Researcher: The target is the bacterial protein MafB, or possibly one domain of it. The site spans helices, strands and nearby loops, and the binder is a nanobody.

Target sequence: MPEKTVVNQPVGLGSTGRTIPNNLNEKLAMEQALSNPAVGRSLDIPMTDSRWPASDGWVKMSQNINGIEIHYLRNTNTGAVDDFKFK

Starting binder: QVQLVESGGGLVQPGGSLRLSCAASGSIPLIIRMGWYRQAPGKQRELVAHISLFGTTKYADSVKGRFTISRDNAKNTVYLQMNSLKPEDTAVYYCNEKSLRYDSSGYYYPLDDDSWGQGTQVTVSS

Modeller: The structures and outcomes here are computed predictions, plausible but unverified by measurement. Numbering runs sequentially along each chain, without an antibody scheme.

Researcher: Binder residues L30 in CDR1 and S105 in CDR3 have no steady target contact. Would L30F with S105R disrupt binding?

Modeller: No, it enhances predicted binding, and this variant becomes the current lead. The pose shifts, and binder I32 leaves target E31. F30 rests against target V11 and L34, while R105 only grazes D56, so the added hydrophobic contact may help, though neither mutation is tested alone.

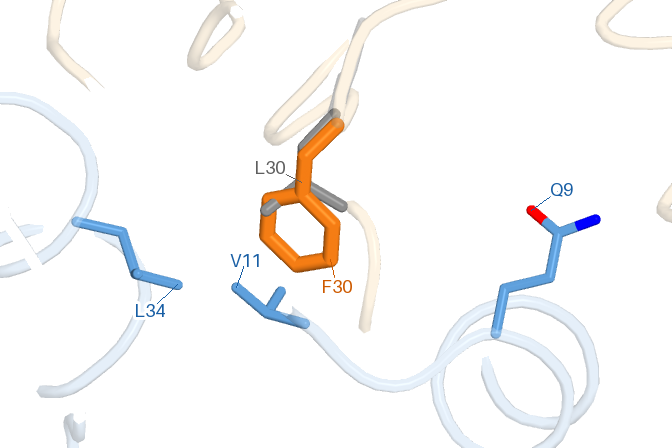
L30F beside target V11 and L34, with the old side chain gray, the new one orange and target residues blue. Only one of the repeated predictions is pictured each time, with dashes for its possible hydrogen bonds; some don't hold up in repeat predictions, and the text doesn't count them.

Researcher: In CDR3, Y102 has no stable contact and Y109 lies against target A80. Does Y102V with Y109L improve complementarity?

Modeller: Yes, modelled binding improves, and both are kept. V102 stays uninvolved, L109 skims target T78, G79 and A80, and binder Y108 gains packing against V81. A smaller residue at 109 may let its neighbour settle, though the two mutations' effects cannot be separated.

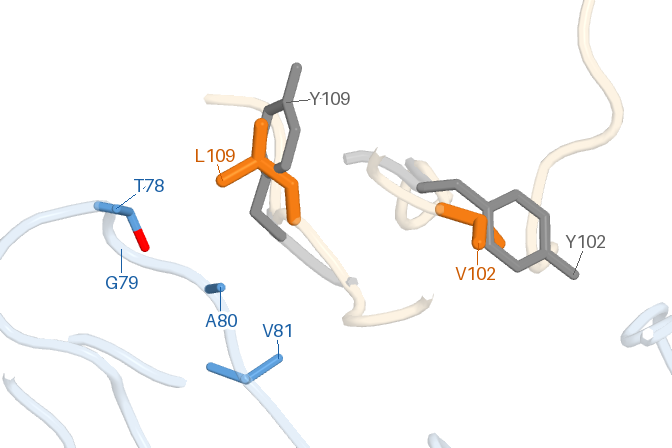
Y109L and Y102V, with target T78, G79, A80 and V81.

Researcher: T56 in CDR2 touches target K27 and L28 and hydrogen-bonds to E31; R101 in CDR3 has no steady partner. Does the T56I, R101E variant bind more tightly than the current lead?

Modeller: Yes, it is predicted to bind more tightly and becomes the current lead. I56 meets target L24 and L28, while E101 stays free. Matching isoleucine to two leucines plausibly outweighs the lost hydrogen bond and the lost packing of binder S52 on E31 and Y108 on G12, although R101E could also contribute.

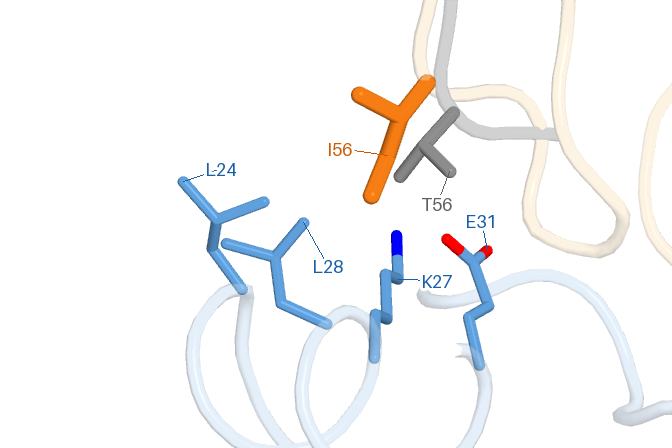
T56I beside target L24, K27, L28 and E31.

Researcher: L53 in CDR2 brushes target E31 and L34; G106 in CDR3 makes no lasting contact. Rate L53G with G106Q.

Modeller: Very harmful, the prediction says, so the current lead stays. G53 grazes target N8, Q106 finds no partner, and the pose shifts, with binder F54 losing its backbone hydrogen bond to E31. Glycine may leave CDR2 too flexible.

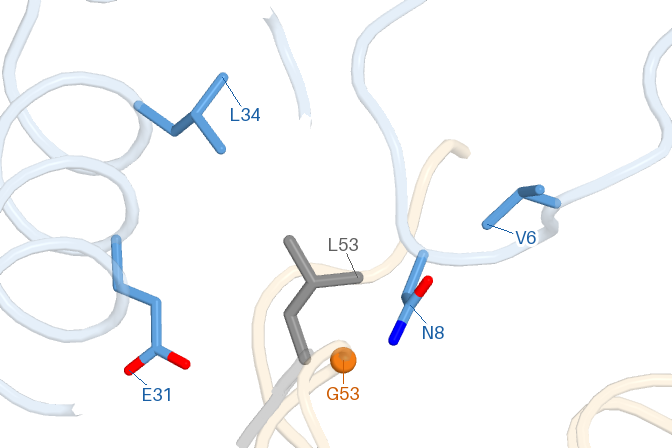
L53G with target N8, E31 and L34.

Researcher: In CDR3, L109 contacts target A80, and P110 contacts P37 and V81. Would L109Y with P110G disrupt binding?

Modeller: Yes, predicted binding is severely disrupted, and neither mutation is kept. Y109 reaches target T78 and G79, but G110 hardly meets P37. In the shifted pose, binder L111 replaces K98 against target S35, and binder Y107 loses W52 and its hydrogen bond to R51's backbone. Proline's rigidity probably helps organise this loop.

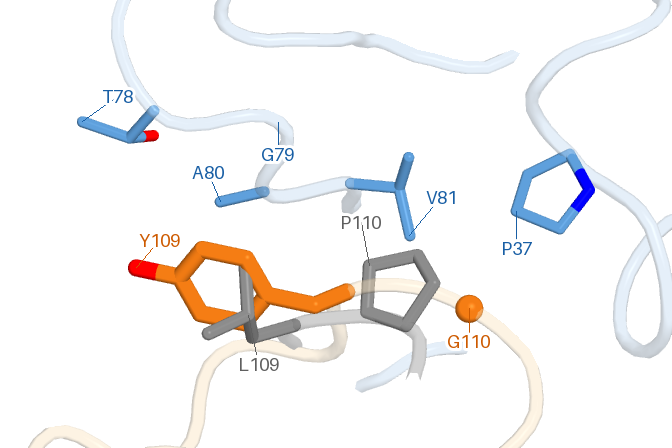
L109Y and P110G with target P37, T78, G79 and V81.

Researcher: Binder F30 rests on target L34, and L109 on A80. Does F30I with L109Y improve complementarity?

Modeller: No, computed binding worsens, and the variant is dropped. I30 leaves target L34 and merely brushes P10, V11 and G12. Y109 contacts T78 and A80, but binder Y107 loses D82 and P110 loses V81. Either the missing L34 contact or a disturbed CDR3 could be responsible.

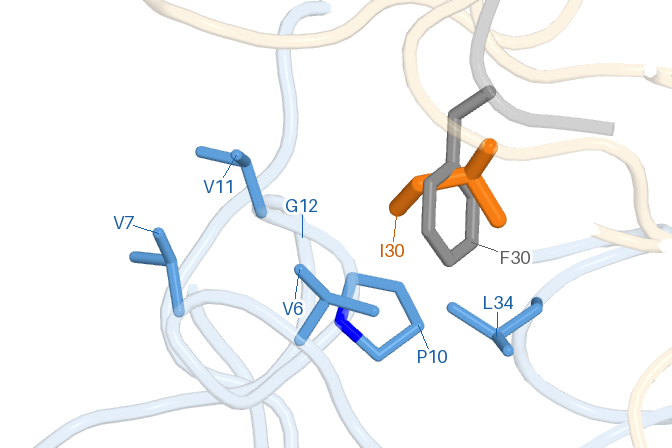
F30I with target P10, V11, G12 and L34.

Researcher: Binder L53 lightly touches target E31 and L34, and K98 in CDR3 lies against S35. Does the L53Y, K98H variant bind more tightly than the current lead?

Modeller: No; predicted binding is much weaker, so it is set aside. Y53 contacts target N8, H98 adds a hydrogen bond to S35's backbone, and binder S52 regains packing on E31. Yet F54's backbone bond to E31 disappears again, suggesting that it matters more than these gains.

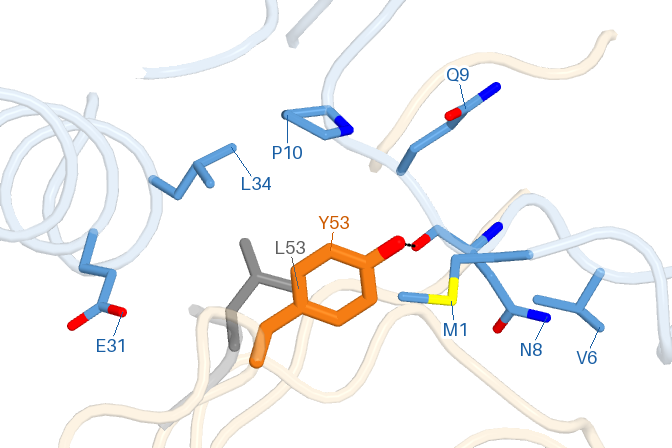
L53Y with target N8, E31 and L34.

Researcher: Besides making that bond, F54 in CDR2 nestles among target P21, K27, M30 and E31. Binder F30 touches L34. Rate F30L with F54Y.

Modeller: Neutral, most likely, so the current lead stays. The modelled pose shifts, but L30 and Y54 preserve all those contacts. Tyrosine's ring apparently substitutes for phenylalanine's, and leucine can also reach target L34.

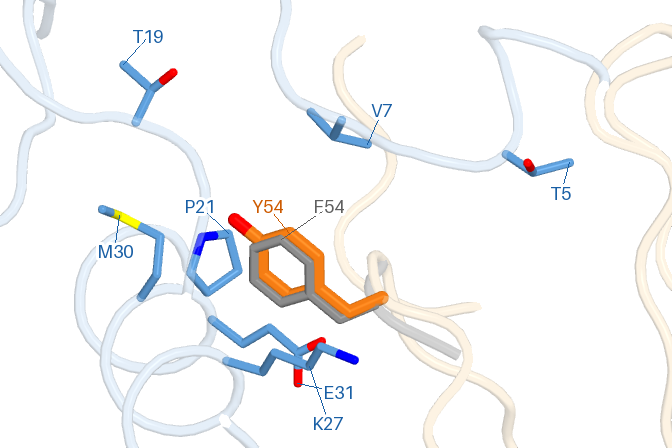
F54Y among target P21, K27, M30 and E31.

Researcher: Binder F54 occupies that patch, and I56 lies against target L24 and L28. Would F54I with I56M disrupt binding?

Modeller: Yes, predicted binding is badly disrupted, and both mutations are dropped. No reliable pose emerges, so contacts cannot explain it. Branched isoleucine may be a poor replacement for a flat ring, though methionine could contribute.

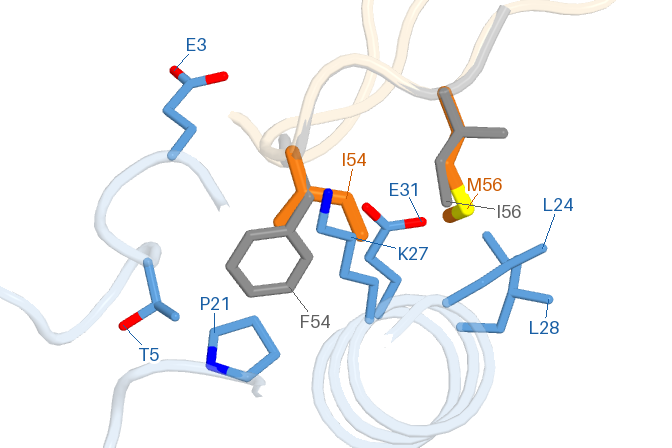
F54I and I56M laid onto the earlier design's pose, with target P21, L24, K27, L28 and E31.

Researcher: Y108 in CDR3 touches target V81, and their backbones share a hydrogen bond. Binder F54 has its usual contacts around E31. Does F54P with Y108T improve complementarity?

Modeller: No, modelled binding worsens sharply, leaving the current lead in place. The binder cannot be placed with confidence. Proline lacks both an aromatic ring and a backbone NH, and either might matter at 54.

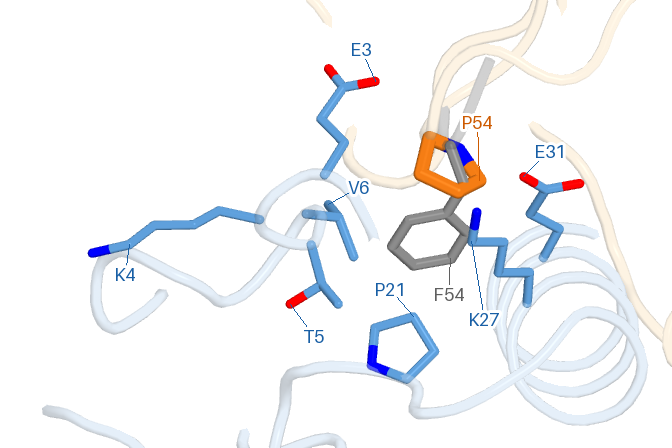
F54P superimposed on the earlier design's pose, with target P21, K27 and E31.

Researcher: S52 in CDR2 hydrogen-bonds to target E31, as F54's backbone does. Does the S52T, F54P variant bind more tightly than the current lead?

Modeller: No; binding is expected to be far weaker, again without a dependable pose, and the variant is discarded. Threonine retains a hydroxyl, so proline is the likelier cause.

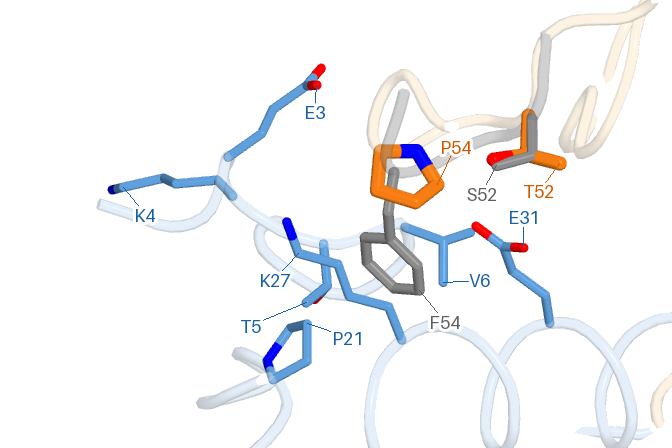
F54P and S52T laid onto the earlier design's pose, with target P21, K27 and E31.

Researcher: Binder F54 and Y108 make backbone bonds to target E31 and V81, respectively. Rate F54P with Y108W.

Modeller: Very harmful to predicted binding, most likely, so neither is kept. The placement is again unreliable. Every variant carrying F54P fares badly, so this says little about tryptophan at 108.

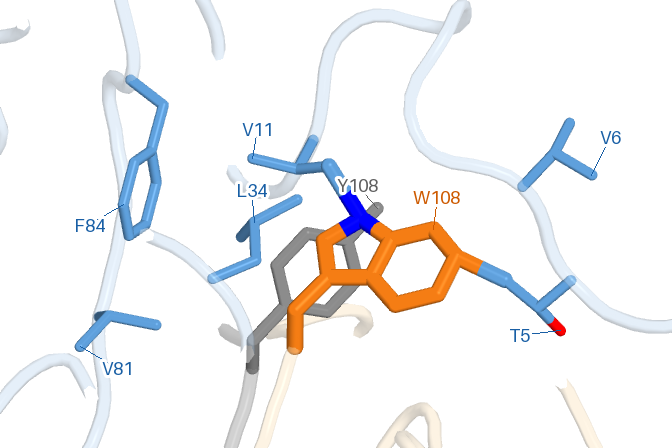
Y108W with target V11, L34, V81 and F84.

Researcher: G55 in CDR2 has no steady contact, while binder Y108 pairs with target V81. Would G55S with Y108F disrupt binding?

Modeller: No, predicted binding looks undisturbed despite a shifted pose, and the current lead stays. S55 remains free. F108 keeps the backbone bond and packing with target V81 and adds F84, so the tyrosine hydroxyl seems dispensable.

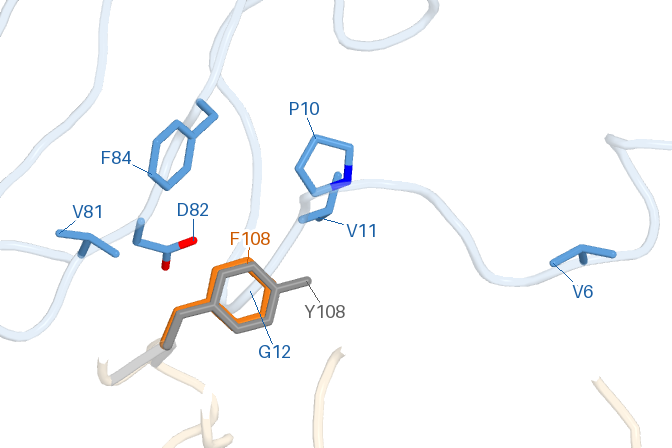
Y108F with target V81, D82 and F84.

Researcher: Binder F54 lies among target P21, K27, M30 and E31, while binder G106 has no regular partner. Does F54M with G106T improve complementarity?

Modeller: No, computed binding worsens greatly, and the variant is dropped. With no trustworthy pose, there are no contacts to interpret. Methionine is hydrophobic but flexible, so the result fits a preference for an aromatic ring at 54. Losing glycine at 106 may also hurt, since the variant with G106Q fares badly too.

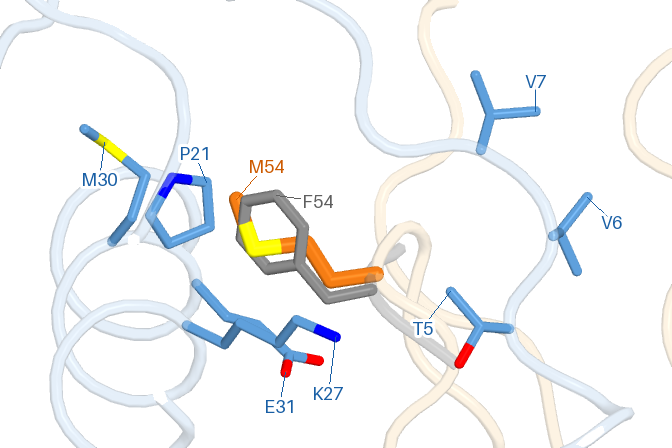
F54M with target P21, K27, M30 and E31.

Researcher: Binder F30 sits on target L34, and Y108 on V81. Does the F30N, Y108P variant bind more tightly than the current lead?

Modeller: No; predicted binding is weaker, so the current lead stays. The pose shifts, and N30 contacts target V11 instead of L34. P108 keeps the backbone bond and touches G12, V81 and D82; binder R105 gains a salt bridge to D56, and L109 meets G79. Losing hydrophobic packing at 30, or constraining CDR3, may outweigh those additions.

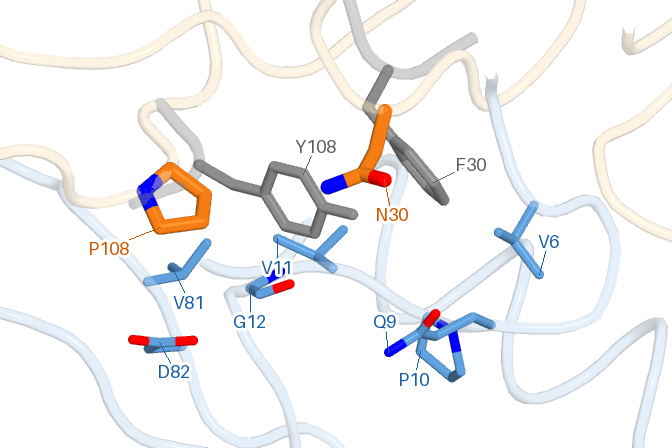
Y108P and F30N with target V11, G12, V81 and D82.

Researcher: I32 in CDR1 lies against target L34, and binder S52 hydrogen-bonds to target E31. Rate I32V with S52I.

Modeller: Very harmful, according to the prediction, and neither is kept. V32 touches target E31 and L34. I52 also touches E31 but has no hydroxyl to bond with it, and binder F54 loses both its backbone bond and its packing there. Binder R33 gains a salt bridge to E31 and a hydrogen bond to S35, and L100 reaches L34, but these apparently cannot compensate. A bulky nonpolar side chain at 52 may crowd the glutamate away from its partners in CDR2.

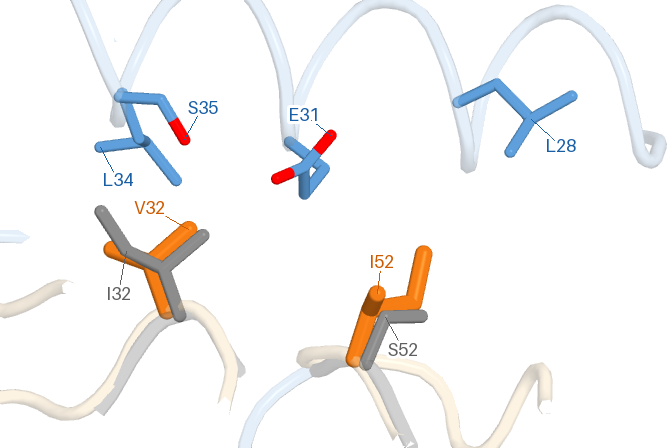
I32V and S52I with target L28, E31, L34 and S35.

Researcher: Which design is best overall?

Modeller: The current lead, carrying L30F, T56I, R101E, Y102V, S105R and Y109L. It is predicted to be far better than the starting binder, and its interface is modelled with confidence.

Final binder: QVQLVESGGGLVQPGGSLRLSCAASGSIPFIIRMGWYRQAPGKQRELVAHISLFGITKYADSVKGRFTISRDNAKNTVYLQMNSLKPEDTAVYYCNEKSLEVDSRGYYLPLDDDSWGQGTQVTVSS

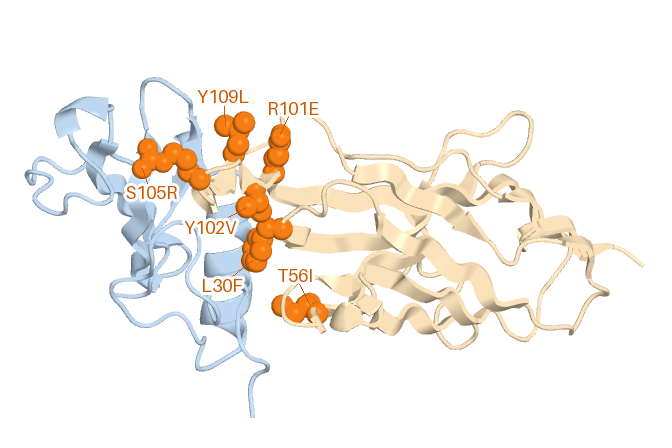
The whole final complex, with the target pale blue, the binder pale orange and the side chains that differ from the start as orange spheres.

Researcher: What does this target want from a binder?

Modeller: On the helical side, the predictions favor an aromatic residue at binder position 54, phenylalanine or tyrosine, among target P21, K27, M30 and E31. They also favor hydrogen bonds to E31 from that residue's backbone and from a small polar serine at 52. Hydrophobic binder side chains surround this core: isoleucine at 56 against target L24 and L28, and isoleucine at 32 with phenylalanine or leucine at 30 against target L34.

In CDR3, they favor Y107 bonded to the backbone of target R51 and resting against W52, W58 and D82, and tyrosine or phenylalanine at 108 pairing its backbone with target V81. Binder L109 covers target A80, P110 meets P37 and V81, and K98 touches S35.

The predictions argue against nonaromatic residues at 54, a bulky nonpolar residue at 52, tyrosine at 109, and replacing binder L53, G106 or P110, though each of these is inferred from paired mutations. Preserving the hydrogen bonds to target E31 appears to matter more than adding polar contacts elsewhere.